Q: The target is a glutaredoxin from a Candidatus Helarchaeota archaeon: MEPKTVSGNIQKHDVMLYTISTCIWCVRLKNKLKNRDIQYKYIDIDLIPHKEKERIKRQLREVKSRLAFPMMFVDDSFIPNMETDQKIEELVRDGNDV

The starting design is an 84-residue minibinder: SFYFSPAGRRLLRRLVREVFREFGVKASDSFVDFFVSEFQQILRAALKRAGGSATVREVKRFLRKVVRDNRDNMPSKMVRHNNQ

Predicted starting complex, target first:
Amino acid sequence: MEPKTVSGNIQKHDVMLYTISTCIWCVRLKNKLKNRDIQYKYIDIDLIPHKEKERIKRQLREVKSRLAFPMMFVDDSFIPNMETDQKIEELVRDGNDV
Amino acid sequence: SFYFSPAGRRLLRRLVREVFREFGVKASDSFVDFFVSEFQQILRAALKRAGGSATVREVKRFLRKVVRDNRDNMPSKMVRHNNQ
Repeated sequence: MEPKTVSGNIQKHDVMLYTISTCIWCVRLKNKLKNRDIQYKYIDIDLIPHKEKERIKRQLREVKSRLAFPMMFVDDSFIPNMETDQKIEELVRDGNDV
Repeated sequence: SFYFSPAGRRLLRRLVREVFREFGVKASDSFVDFFVSEFQQILRAALKRAGGSATVREVKRFLRKVVRDNRDNMPSKMVRHNNQ
């Protein structure tokens, strides 16, 4: 399943989200990225076929045993929820470098 | 669509307060406005996927699903436990 891309001018790093389409905190994180003009990709795992959802969940459990959404990855590194705001500020600073 | 107009947003706010009452969610006015804004985005995406519109009854049913799916992240305590 190919993730959906939300375009943005800040593109130095690969930002990937795993989300639930009815999750308000997932929507909030998407808005934070969009408002800072950060390009990101996402998969709403509740909207994909069950076989693919279970495969993705197995992969995500390699990173964190109890899955809680949203889950944010930057350059394939998992960002804990408590650190997402700080990571977003870092992405903005890096995006503004010459 | 109507649900994303000012009049539609006022309707959605009323529905959110009704559903919060059904679930025992006690929320500030600011949290209600936050939730309405997030729900509008969820609803817009859902209507786009369905390729259509929805009646107020259908929107309220969907709202109940959204509140249920986010129950553990609400500001007030959960009220509707199954009492046996």

How does it sit on the target?

A: Its second and third helices cover the target's loop at Thr22 and Cys23 and the helix that follows. From binder helix 2, Phe34 rests on target Trp25, Phe35 and Glu38 on target Ile24, and Ile42 on target Thr22 and Val27. Binder Gln41 hydrogen-bonds to target Asn31, and binder Arg49 reaches target Leu47. From helix 3, Phe62, Val66, Asp69 and Asn70 gather around target Thr22. All structures and outcomes here are computed, with no experiment behind them.

Q: Would the binder replacement p.Ile42Tyr be expected to raise or lower binding?

A: Lower it sharply, most likely. Ile42 fits against target Thr22 and Val27, whereas the mutant has no reliable predicted placement. The aromatic ring may be too bulky for that space.

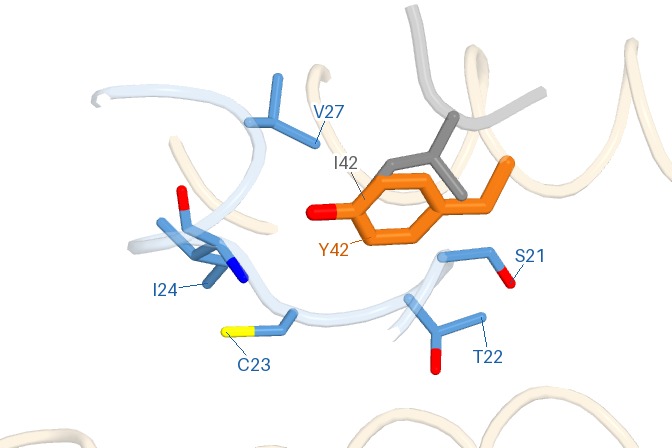
Binder p.Ile42Tyr is shown with the old side chain gray, the new one orange, and target residues, including Thr22, Ile24 and Val27, blue. In every panel, a dashed line is a polar contact in that particular model; some don't hold up in repeat predictions, and the text doesn't count them.

Q: Is complex formation favoured or disfavoured by p.Ile42Thr?

A: Strongly disfavoured, in the prediction, with no convincing docked arrangement. Threonine is branched like isoleucine but smaller and polar. Together with tyrosine, it suggests that this spot needs both the right size and a nonpolar surface.

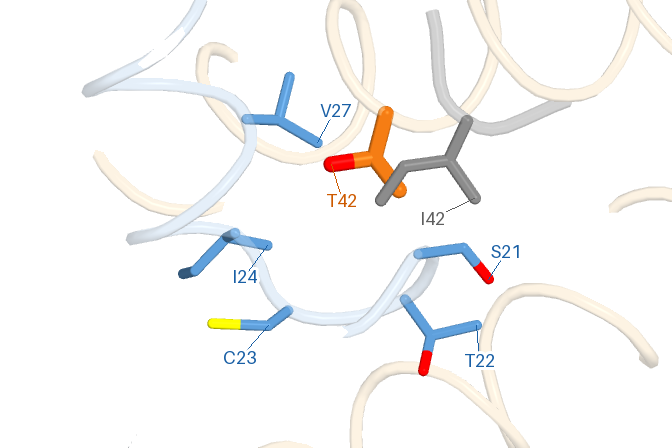
Binder p.Ile42Thr is shown beside target Thr22, Ile24 and Val27.

Q: Does pairing p.Phe35Trp with p.Ile42Tyr improve predicted binding?

A: No, predicted binding is much worse. Larger rings replace the side chains that met target Thr22, Ile24 and Val27, and the binder's placement becomes uncertain. Tyr42 does that alone, so little can be learned about Trp35.

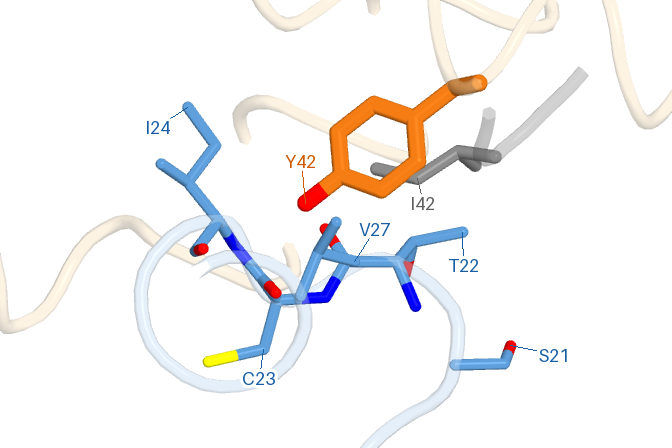
The p.Ile42Tyr replacement of this pair is shown near target Thr22, Ile24 and Val27.

Q: Would p.Asp69Leu be expected to raise or lower binding?

A: Lower it, most likely. In helix 3, Asp69 both lies against target Thr22 and hydrogen-bonds to it. Leucine keeps the contact but cannot make the bond, which probably accounts for the loss.

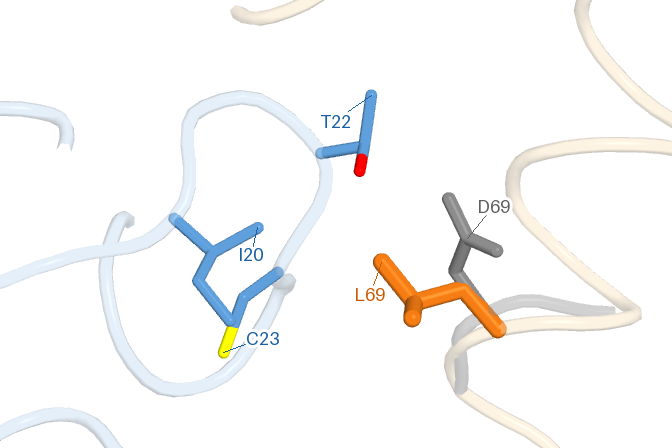
Binder p.Asp69Leu is shown with target Ile20, Thr22 and Cys23.

Q: Is the complex favoured or disfavoured by p.Lys65Pro?

A: Heavily disfavoured, as modelled. Lys65 only grazes target Thr22, yet the mutant yields no trustworthy complex. A residue less suited to a helix may unsettle helix 3, which carries several interface side chains.

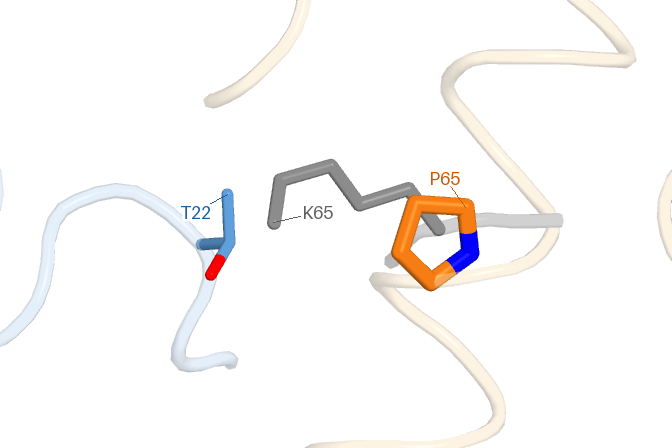
Binder p.Lys65Pro is shown near target Thr22.

Q: Does p.Arg49Lys improve modelled binding?

A: No, it is predicted to make binding far worse. Arg49 leans on target Leu47, and with lysine the binder cannot be placed reliably. Both are positive, so arginine's reach or its broad, flat tip may matter more than charge.

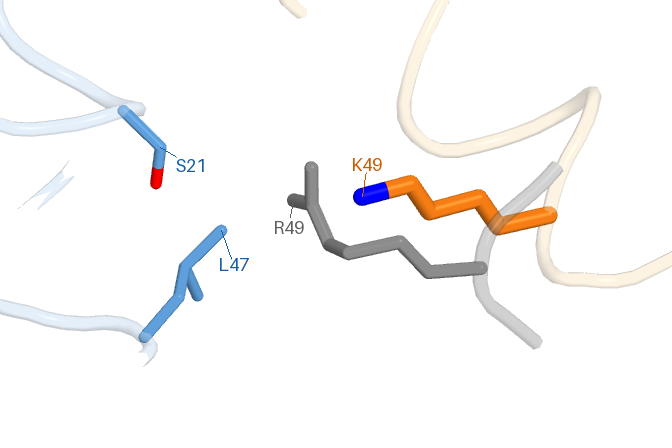
Binder p.Arg49Lys is shown with target Ser21 and Leu47.

Q: Is binding predicted to rise or fall with p.Asn70Glu?

A: It is expected to fall steeply. Asn70 hydrogen-bonds to the backbone of target Thr22 and Ile24 and nestles against target Cys23 and Ile24. The mutant has no dependable fit. Glutamate is longer, charged and unable to donate a side-chain hydrogen bond, so it plausibly mismatches that backbone.

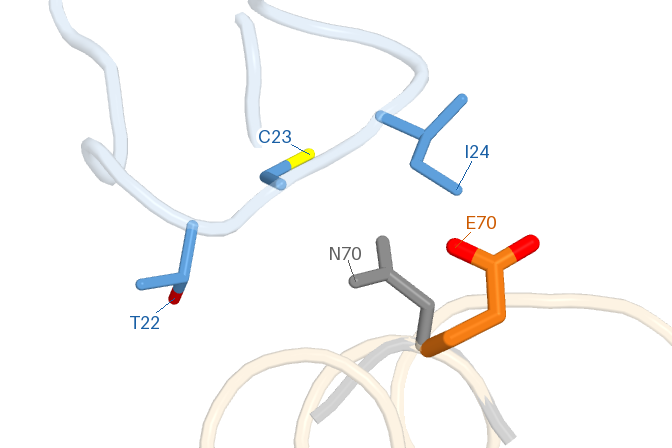
Binder p.Asn70Glu is shown beside target Thr22, Cys23 and Ile24.

Q: Does p.Lys65Ser favour or disfavour the complex?

A: The prediction strongly disfavours it. The faint touch on target Thr22 disappears, which hardly explains so large a drop. Serine and proline both form helices less readily than lysine, so helix stability is a possible common cause.

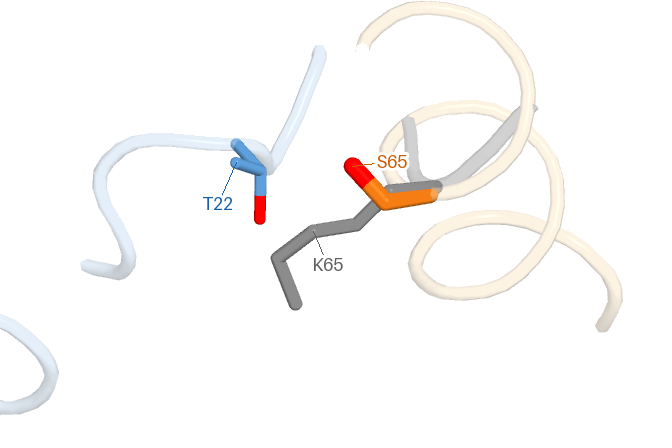
Binder p.Lys65Ser is shown near target Thr22.

Q: Are p.Tyr3Phe and p.Met78Phe together expected to improve binding?

A: Yes, predicted binding improves, and this mutant replaces the start as the best design so far. Both positions lie in loops, without lasting target contact before or after. Elsewhere, binder Asn73 gains a backbone hydrogen bond with target Trp25. The effect seems indirect, and neither replacement can be credited alone.

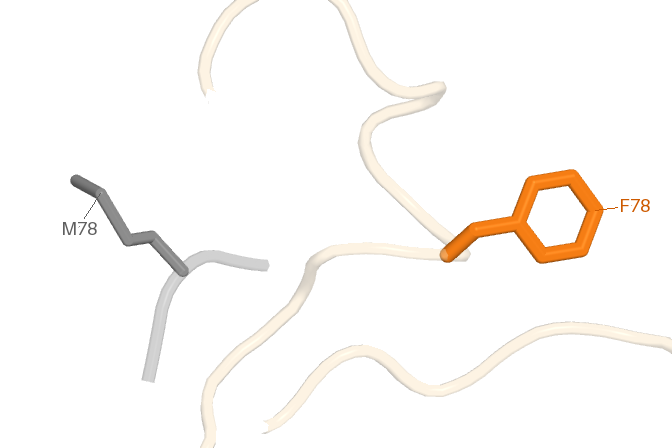
Binder p.Met78Phe is shown with the old binder overlaid on the new pose and no target residue close enough to draw.

Q: Relative to that design, would p.Asn83Asp be expected to raise or lower binding?

A: Neither; predicted binding stays about the same, and the replacement is not kept. This loop position engages the target in neither form. The backbone bond between binder Asn73 and target Trp25 is lost, which suggests that this bond is not decisive.

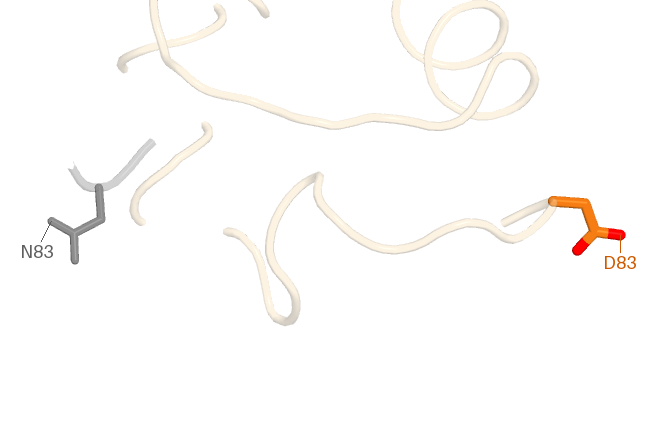
Binder p.Asn83Asp is shown with the old binder laid over the new pose and no target residue nearby.

Q: Is complex formation favoured or disfavoured by p.Glu38Gly?

A: Favoured, by prediction, and Gly38 is carried forward with Phe3 and Phe78. Glu38 presses against target Ile24, while glycine just brushes target Ile24 and Val27. Binder Phe34 now also meets target Ile24. Glycine usually costs helix stability, but removing a charged side chain may let this nonpolar patch fit more snugly.

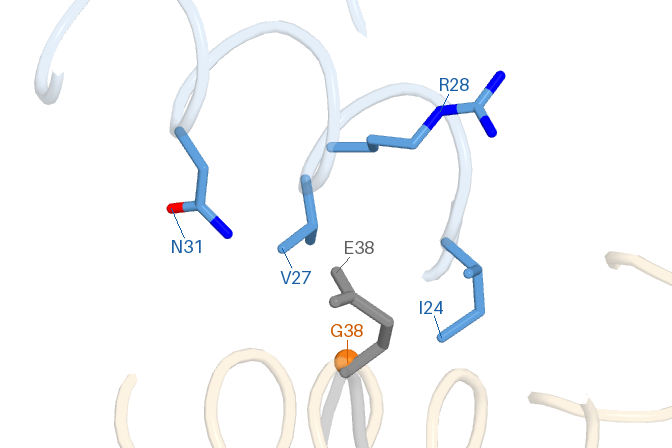
Binder p.Glu38Gly is shown with target Ile24, Val27, Arg28 and Asn31.

Q: With Gly38 in place, does p.Asn83Asp improve predicted binding?

A: No, it is computed to be roughly neutral again. Neither side chain holds a contact with the target, and Asn83 stays.

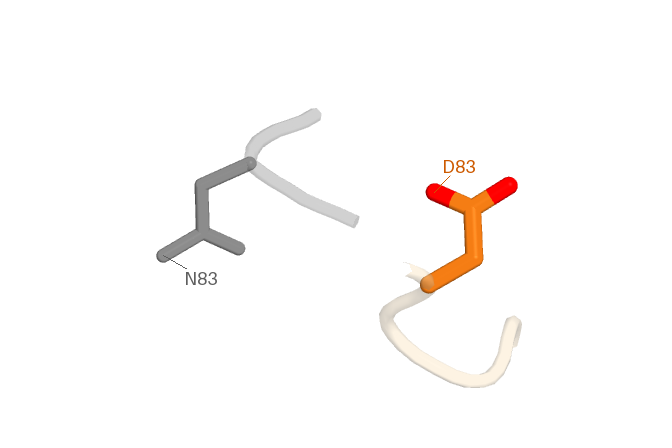
Binder p.Asn83Asp is shown with the old binder superimposed on the new pose and no target residue within drawing range.

Q: Is p.Gly24Arg with p.Arg71Ile predicted to raise or lower binding?

A: Neither; little change is expected. Binder position 24 is in a loop and 71 in helix 3, and neither keeps in touch with the target before or after. The pair is not retained.

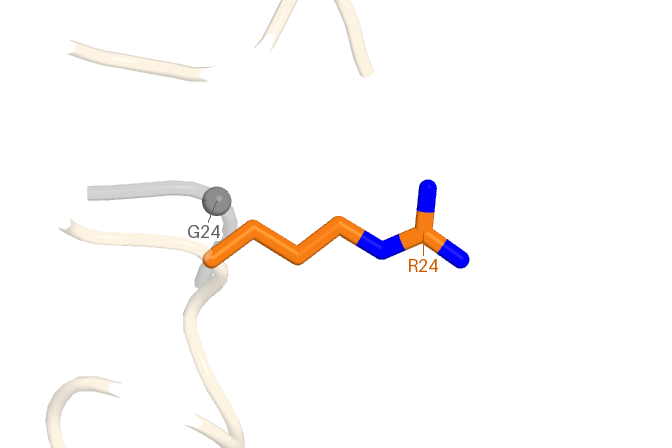
Binder p.Gly24Arg is shown with no target residue near enough to draw.

Q: Is the complex favoured or disfavoured by p.Glu18Ser with p.Arg49Ala?

A: Disfavoured, as modelled. Position 18, in helix 1, makes no persistent target contact either way, while alanine gives up the contact Arg49 has with target Leu47. That loss is the likelier cause, though the pair does not isolate it.

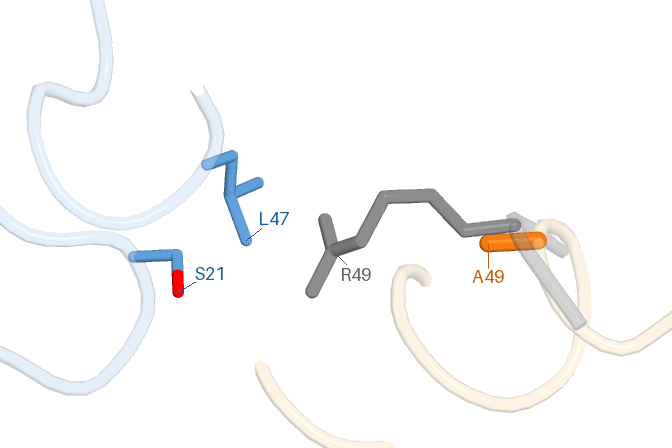
Binder p.Arg49Ala is shown with target Ser21 and Leu47.

Q: Does p.Arg49Gln improve modelled binding?

A: No, expected binding is far worse. Glutamine leaves target Leu47 and only skims target Lys4. Like lysine, it is shorter than arginine, again suggesting that reach and shape matter here.

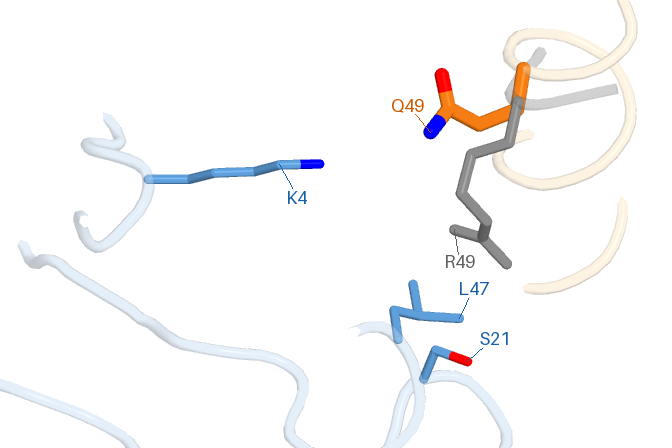
Binder p.Arg49Gln is shown with target Lys4, Ser21 and Leu47.

Q: Would p.Phe35Tyr be expected to raise or lower binding?

A: Lower it, the prediction says. Either ring sits against target Ile24, and binder Val66 even gains a contact with that residue, so the contacts do not explain the decline. The added hydroxyl may be uncomfortable in nonpolar surroundings.

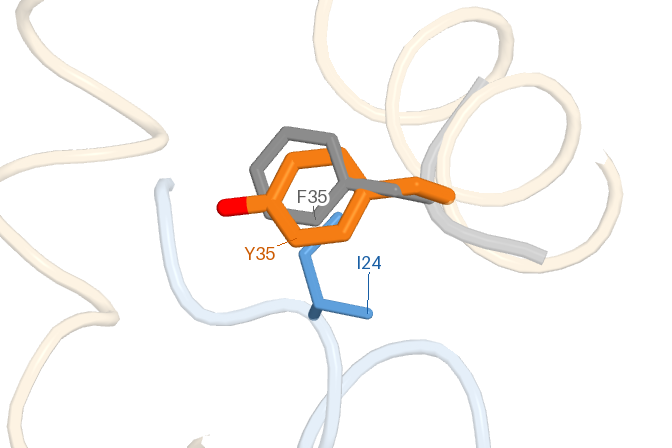
Binder p.Phe35Tyr is shown beside target Ile24.

Q: Do p.Phe34Leu and p.Asp69Glu together favour or disfavour the complex?

A: They are predicted to disfavour it. In the best design so far, Phe34 spans target Ile24, Trp25 and Arg28, and leucine retains only the last. Glu69 still hydrogen-bonds to target Thr22 but no longer fits closely against it. Either loss, or both, could be responsible.

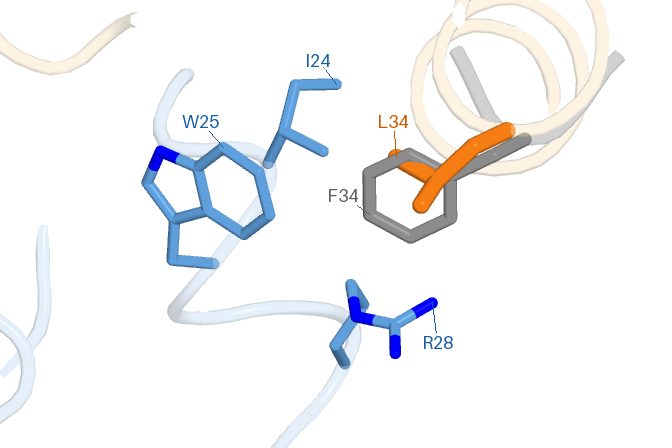
Binder p.Phe34Leu is shown with target Ile24, Trp25 and Arg28.

Q: Is p.Gln41Ser expected to improve binding?

A: No, it is roughly neutral in the prediction and is not kept. Gln41 lies on target Val27 and hydrogen-bonds to target Asn31, whereas serine merely brushes that valine. Those contacts apparently add little.

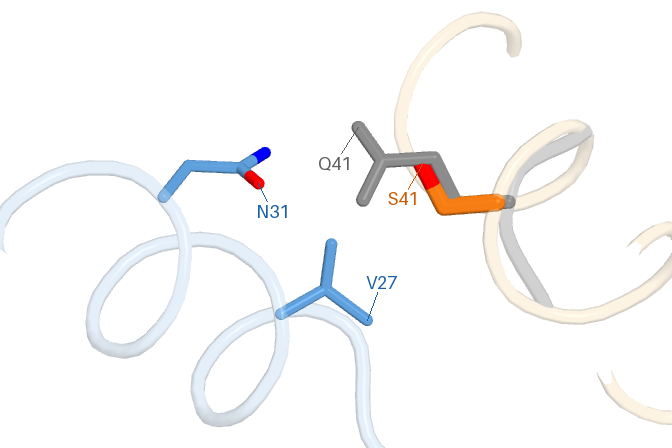
Binder p.Gln41Ser is shown with target Val27 and Asn31.

Q: Which design is best overall?

A: The one carrying p.Tyr3Phe, p.Glu38Gly and p.Met78Phe: SFFFSPAGRRLLRRLVREVFREFGVKASDSFVDFFVSGFQQILRAALKRAGGSATVREVKRFLRKVVRDNRDNMPSKFVRHNNQ

Its predicted binding is far better than that of the start, and its interface is modelled with confidence.

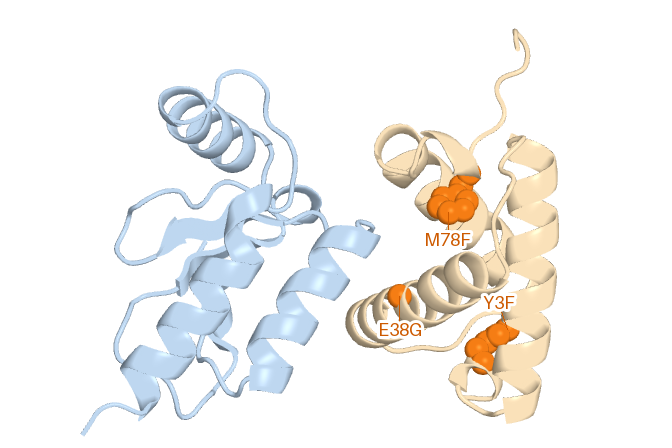
The final complex is shown with the target pale blue, the binder pale orange, and p.Tyr3Phe, p.Glu38Gly and p.Met78Phe as orange spheres.

Q: What does this target want from a binder?

A: The predictions favour a nonpolar face over target Ile24, Trp25 and Val27, supplied by binder Phe31, Phe34, Phe35 and Ile42, with glycine preferred to glutamate at 38. Around target Thr22, they favour nonpolar support from binder Phe62 and Val66 and short hydrogen-bonding side chains, Asp69 and Asn70. Binder Asn73 adds contact with target Trp25, and arginine is the preferred partner for target Leu47 among the residues tried at binder position 49.

On the binder, they argue against tyrosine or threonine at 42, tyrosine at 35, leucine at 69, glutamate at 70, and proline or serine in place of Lys65. Position 41 tolerates serine, and 83 tolerates aspartate. The predicted gain from Phe3 and Phe78 together suggests that positions without direct contact deserve attention too.